The target was the small ribosomal subunit protein bS6 from Staphylococcus aureus.

Target sequence: MRTYEVMYIVRPNIEEDAKKALVERFNGILATEGAEVLEAKDWGKRRLAYEINDFKDGFYNIVRVKSDNNKATDEFQRLAKISDDIIRYMVIREDEDK

Starting minibinder, 78 residues: GPDYTLEEMLEKFAELFEEAGRLGVVKSEQTKEHIEEVRAYSKKNAKIMLKSSLYILIQDLTDEEAIARARKLIRELN

In silico complex, binder last:
């Protein structure tokens, strides 16, 4: 059983209801394929360390995920990569970063 | 890994992003603004935010030494 830390940043100029739907959808992906979302935190709008695609801030979302495989996190990354609304994302296995 | 204070984490982060600025990746004024925001975080949340910013930076770096330094700091911020 593995624990993943997932971070993603939503463009700051998204409409509030669209953001809620996007966050619900992407957090939902992380709860598939036998994966369990342990914790999902909406950190709100935060500054980026540098400008990305002309954005200076973004909506940060931090999700901890428990799973015995990579299927949910792989699907998350695939869809995040092609989304026009997610400016950056990362998936880290906590045991691989220690 | 090292048990850095909040200020030590911010100092190491700033040093690396200053180098990333010399490599043309980062504008230092935004990094300063990011650091000032993170200074108000709990130590736990600062680790998460700085680690996230380091992973983002690695995606935009091409210099192998800078990438290695960023990865080392990520491991240290554990």
């Amino acid at each position: 059983m593995r624990t993943y830390e997932v971070m993603y940043i939503v463009r700051p100029n998204i409409e509030e209801d669209a953001k809620k739907a996007l966050v619900e959808r992407f957090n939902g992906i992380l709860a598939t394929e036998g994966a369990e979302v342990l914790e999902a935190k909406d950190w709100g709008k935060r500054r980026l360390a540098y400008e990305i695609n002309d954005f200076k801030d973004g909506f940060y979302n931090i999700v901890r995920v428990k799973s015995d495989n990579n299927k949910a996190t792989d699907e998350f990354q695939r869809l995040a990569k092609i989304s026009d609304d997610i400016i950056r994302y990362m998936v880290i296995r906590e045991d691989e970063d220690k | 890994g090292p048990d850095y204070t909040l200020e030590e984490m911010l100092e190491k982060f700033a040093e690396l992003f200053e180098e990333a600025g010399r490599l043309g990746v980062v504008k230092s004024e935004q990094t300063k603004e990011h650091i000032e925001e993170v200074r108000a975080y709990s130590k736990k949340n600062a680790k998460i935010m700085l680690k996230s910013s380091l992973y983002i930076l690695i995606q935009d770096l091409t210099d192998e030494e800078a990438i290695a330094r960023a990865r080392k700091l990520i491991r240290e911020l554990n």

The site had two parts. The target's strands offered a largely hydrophobic patch of Met7, Trp43, Ile62 and Met90, bordered by Glu5 and Arg88, where the binder's third helix lay. The target's stretch from Arg46 to Glu51 offered exposed backbone, met mainly by the second helix. All structures and outcomes were computed rather than measured, so each effect on binding is a prediction.

Trial 1 made the change Glu33Asp + Asn45Pro to the starting design, and the predicted outcome for binding was a large decline. Binder Glu33 had formed a salt bridge with target Arg47, and binder Asn45 had rested against target Trp43. The variant could not be placed reliably on the target. Proline may have disturbed the third helix, or the shorter aspartate may have missed the arginine.

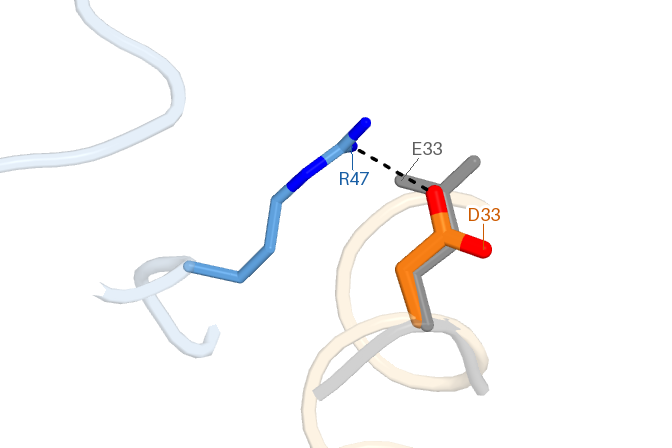
Glu33Asp beside target Arg47, with the old side chain gray, the new one orange and target residues blue. Each close-up shows one of several predicted models, with close polar atoms joined by dashes; the discussion ignores those that don't recur across predictions.

In trial 2, with the binder carrying Thr31Tyr + Ile56Gly, predicted affinity rose slightly, making this the current lead. Tyr31 kept the backbone-to-backbone hydrogen bond to target Ala49 and replaced threonine's additional bond with packing. Gly56 gave up isoleucine's packing against target Met7, Tyr50 and Arg88 but retained the backbone bond to Tyr50. Neither substitution could be credited alone.

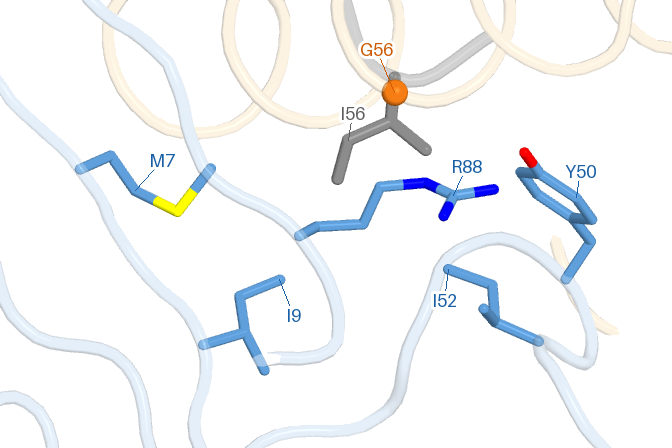
Ile56Gly among target Met7, Ile9, Tyr50, Ile52 and Arg88.

Trial 3 modified the current lead through Tyr31Thr + Asn45Pro, and modelled affinity fell sharply. The original residues had touched target Ala49 and Trp43, respectively, but no dependable complex emerged after the change. Pro45 was the likelier cause, since trial 1 shared it, although it was not tested alone.

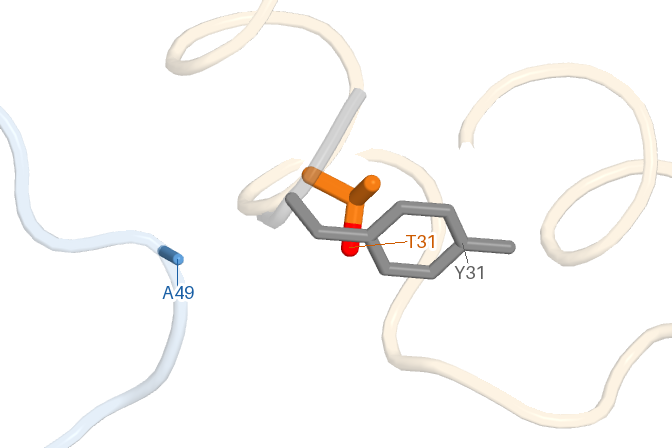
Tyr31Thr next to target Ala49.

Trial 4 introduced His34Phe in the second helix, and the result was a decline in predicted binding. Histidine had hydrogen-bonded to the backbone of target Arg47 while lying against Leu48 and Ala49. Phenylalanine touched all three, but its ring cannot make that bond, which suggested that added packing did not repay the loss.

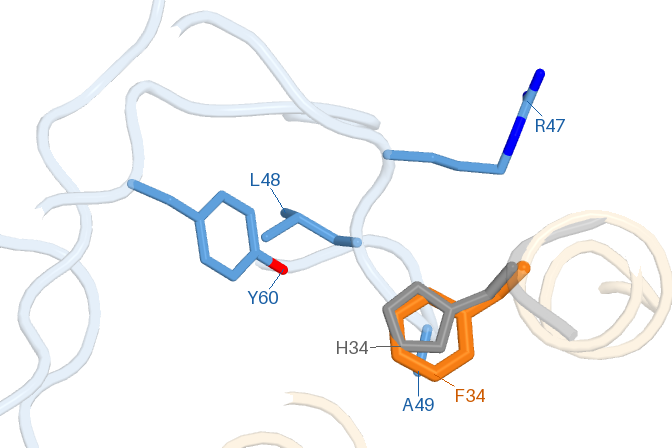
His34Phe with target Arg47, Leu48, Ala49 and Tyr60.

When the binder carried Ser52Gly in trial 5, its predicted affinity rose, and it became the current lead. Serine, in the third helix, had sat against target Met7 and Met90, which glycine hardly reached. A small polar side chain may have been a poor match for those methionines.

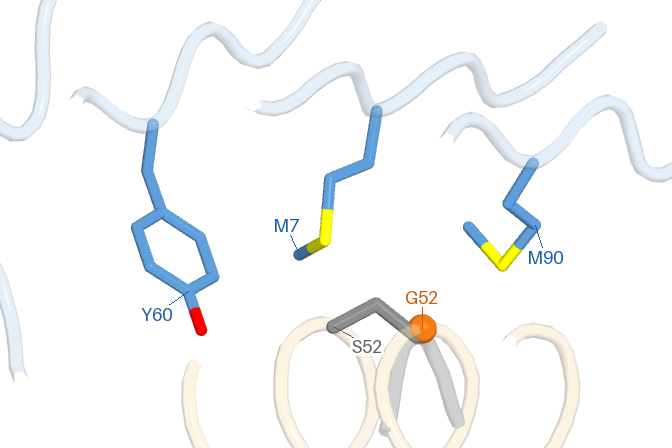
Ser52Gly near target Met7, Tyr60 and Met90.

It was through Tyr41Asn + Ile48Met that trial 6 altered the binder, and computed affinity fell steeply. In a binder loop, Asn41 lost tyrosine's hydrogen bond to target Arg46. Met48 kept isoleucine's contacts with target Glu5, Trp43 and Ile62 and added Met7 and Met90, while binder Met49 left target Tyr60. Either the lost bond or the rearranged packing could have been responsible.

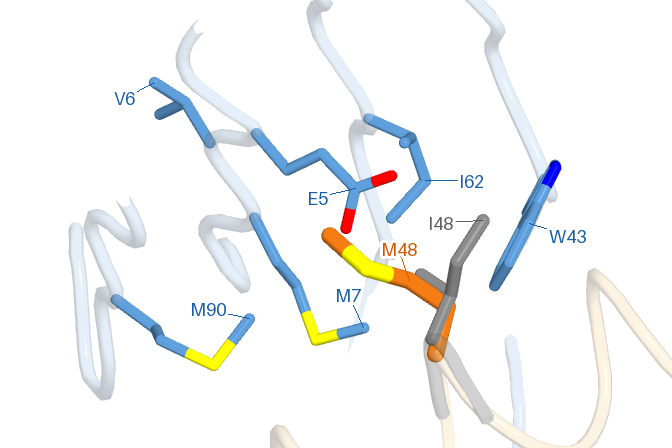
Ile48Met among target Glu5, Met7, Trp43, Ile62 and Met90.

Trial 7 placed Asn78Trp at the binder's C-terminus, and predicted binding declined. Asparagine had hydrogen-bonded to the backbone of target Arg93, whereas tryptophan found no lasting partner. Salt bridges from binder Glu37 and Lys51 to target Arg46 and Glu5 also disappeared, possibly adding to the cost.

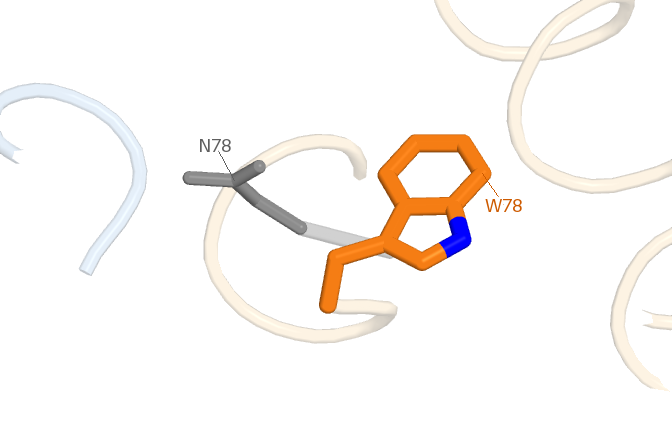
Asn78Trp, with the old binder laid onto the new pose and no target residue close enough to draw.

With Phe17Tyr in the first helix, in trial 8, expected affinity held about steady, and the current lead stood. Both rings lay against target Ala49 and Tyr50, and the added hydroxyl made no new bond to the target.

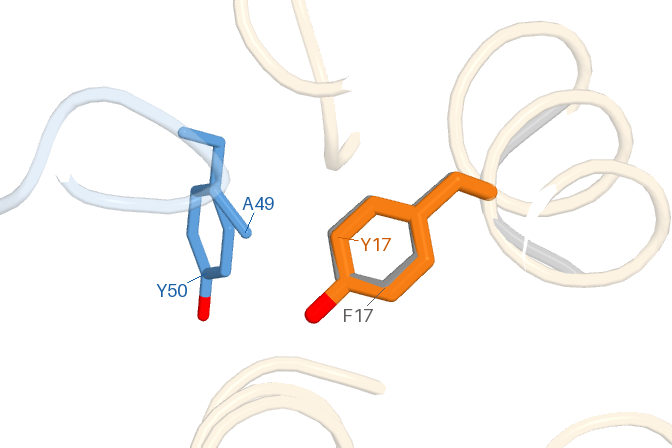
Phe17Tyr beside target Ala49 and Tyr50.

Trial 9 modified the binder through His34Phe + Asn78Gln, and predicted affinity was about the same, so neither was kept. Phe34 again lost the bond to target Arg47. Gln78 preserved the bond to the backbone of target Arg93 and also reached target Asp95 and Lys98. Since His34Phe alone had been unfavorable, glutamine may have compensated, though that earlier trial used a different lead.

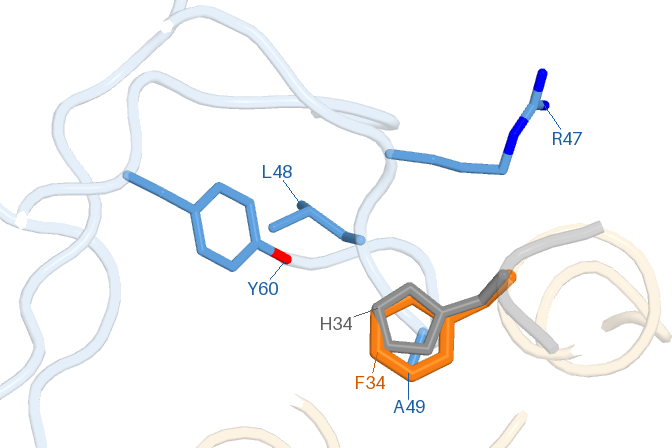
His34Phe near target Arg47, Leu48, Ala49 and Tyr60.

The change in trial 10 was Tyr31Arg, and the modelled outcome for binding was a decline. Both residues made the same backbone hydrogen bond to target Ala49, and no contact was lost elsewhere. The contacts did not explain this result.

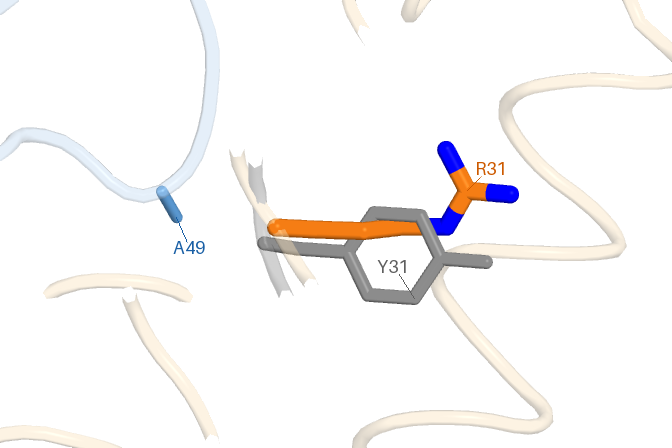
Tyr31Arg next to target Ala49.

Carrying His34Trp + Leu57Ile in trial 11, the binder lost predicted affinity. Ile57 touched target Tyr50 as leucine had. Trp34 lay against target Arg47, Leu48 and Ala49 without histidine's hydrogen bond, and binder Tyr31 lost its backbone bond to Ala49. The bulkier ring may have displaced the second helix, but its effect was not isolated.

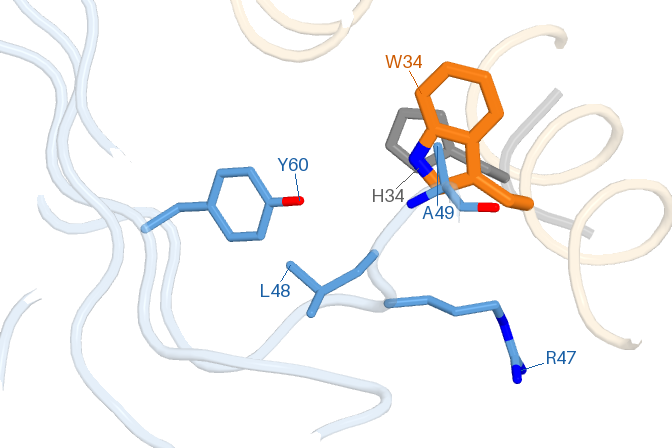
His34Trp with target Arg47, Leu48, Ala49 and Tyr60.

Trial 12 altered a binder loop through Val26Ile, and computed affinity held roughly steady, leaving the current lead in place. Both branched side chains met target Tyr50, so the extra carbon apparently added little.

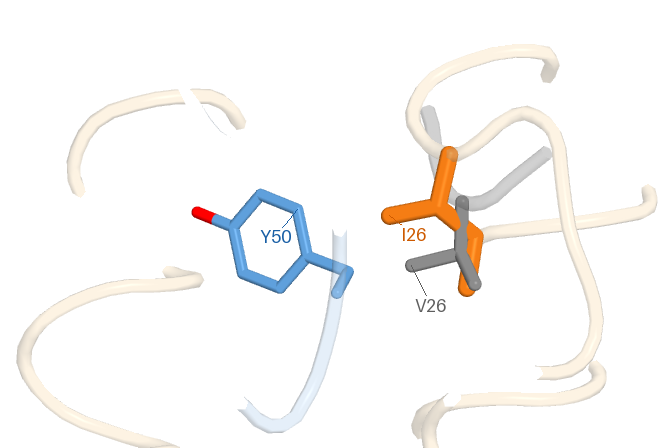
Val26Ile beside target Tyr50.

Trial 13 brought in Val26Leu + Gly56Trp, and predicted binding declined. Leu26 stayed against target Tyr50. Trp56 spread over target Met7, Ile9, Arg88, Tyr89 and Met90, exchanging glycine's backbone bond to Arg88 for a bond to the Tyr89 backbone. Meanwhile, binder Ile48 lost contact with target Glu5, Trp43 and Ile62, suggesting that the large ring lifted another part of the third helix away.

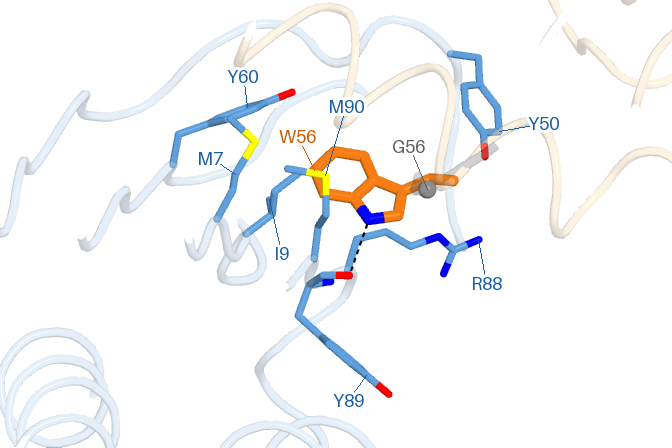
Gly56Trp among target Met7, Ile9, Tyr50, Arg88, Tyr89 and Met90.

When the binder carried Gly52Tyr in trial 14, predicted affinity rose, and the substitution was kept. Where glycine had only grazed the methionines, tyrosine packed against target Met7, Trp43, Ile62, Met90 and Ile92 and hydrogen-bonded to target Glu5, taking over some contacts from binder Ile48. Unlike serine, it could apparently cover the hydrophobic patch while carrying its hydroxyl to a polar partner.

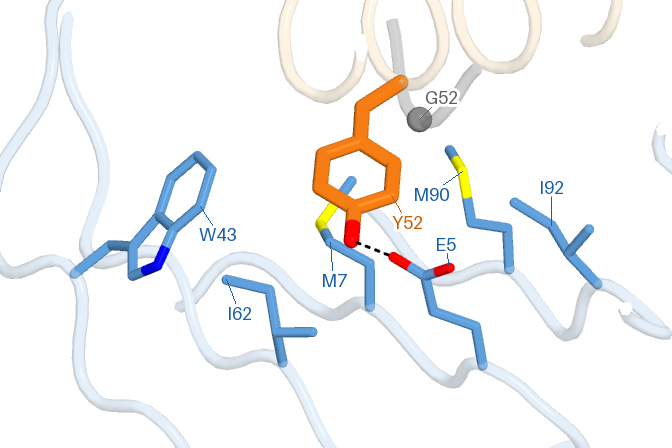
Gly52Tyr among target Glu5, Met7, Trp43, Ile62, Met90 and Ile92.

That design was the best overall. It differed from the start by Thr31Tyr + Ser52Tyr + Ile56Gly and was predicted to bind far better, with a confidently modelled interface.

Final sequence: GPDYTLEEMLEKFAELFEEAGRLGVVKSEQYKEHIEEVRAYSKKNAKIMLKYSLYGLIQDLTDEEAIARARKLIRELN

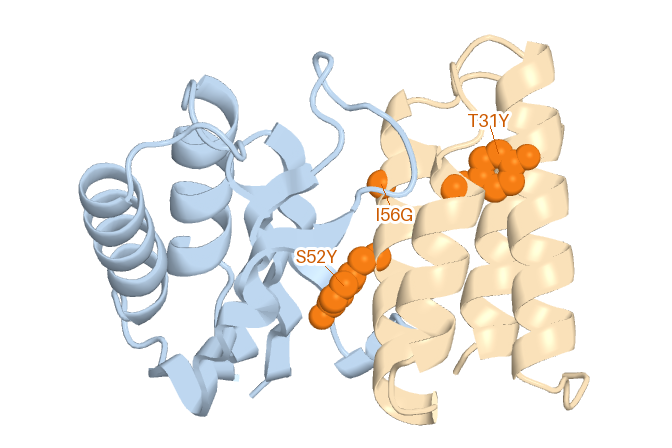
The final complex, with the target pale blue, the binder pale orange and side chains that differ from the start as orange spheres.

The predictions favored a third helix that covered the target's hydrophobic patch, with tyrosine at binder position 52 reaching target Glu5, flanked by binder Ile48, Met49 and Tyr55. Glycine sufficed at 56, where its backbone joined binder Asp60 in engaging target Tyr50 and Arg88. Along the target's exposed backbone, they favored histidine at binder position 34 for its hydrogen bond, and tyrosine over arginine at 31. Around target Tyr50, binder position 17 accepted phenylalanine or tyrosine, and 26 accepted valine or isoleucine. An amide suited binder position 78 better than tryptophan. On the less certain evidence of paired substitutions, the predictions argued against proline at 45, tryptophan at 34 or 56, and Tyr41Asn + Ile48Met. Extra packing generally did not help when it came at the expense of existing hydrogen bonds.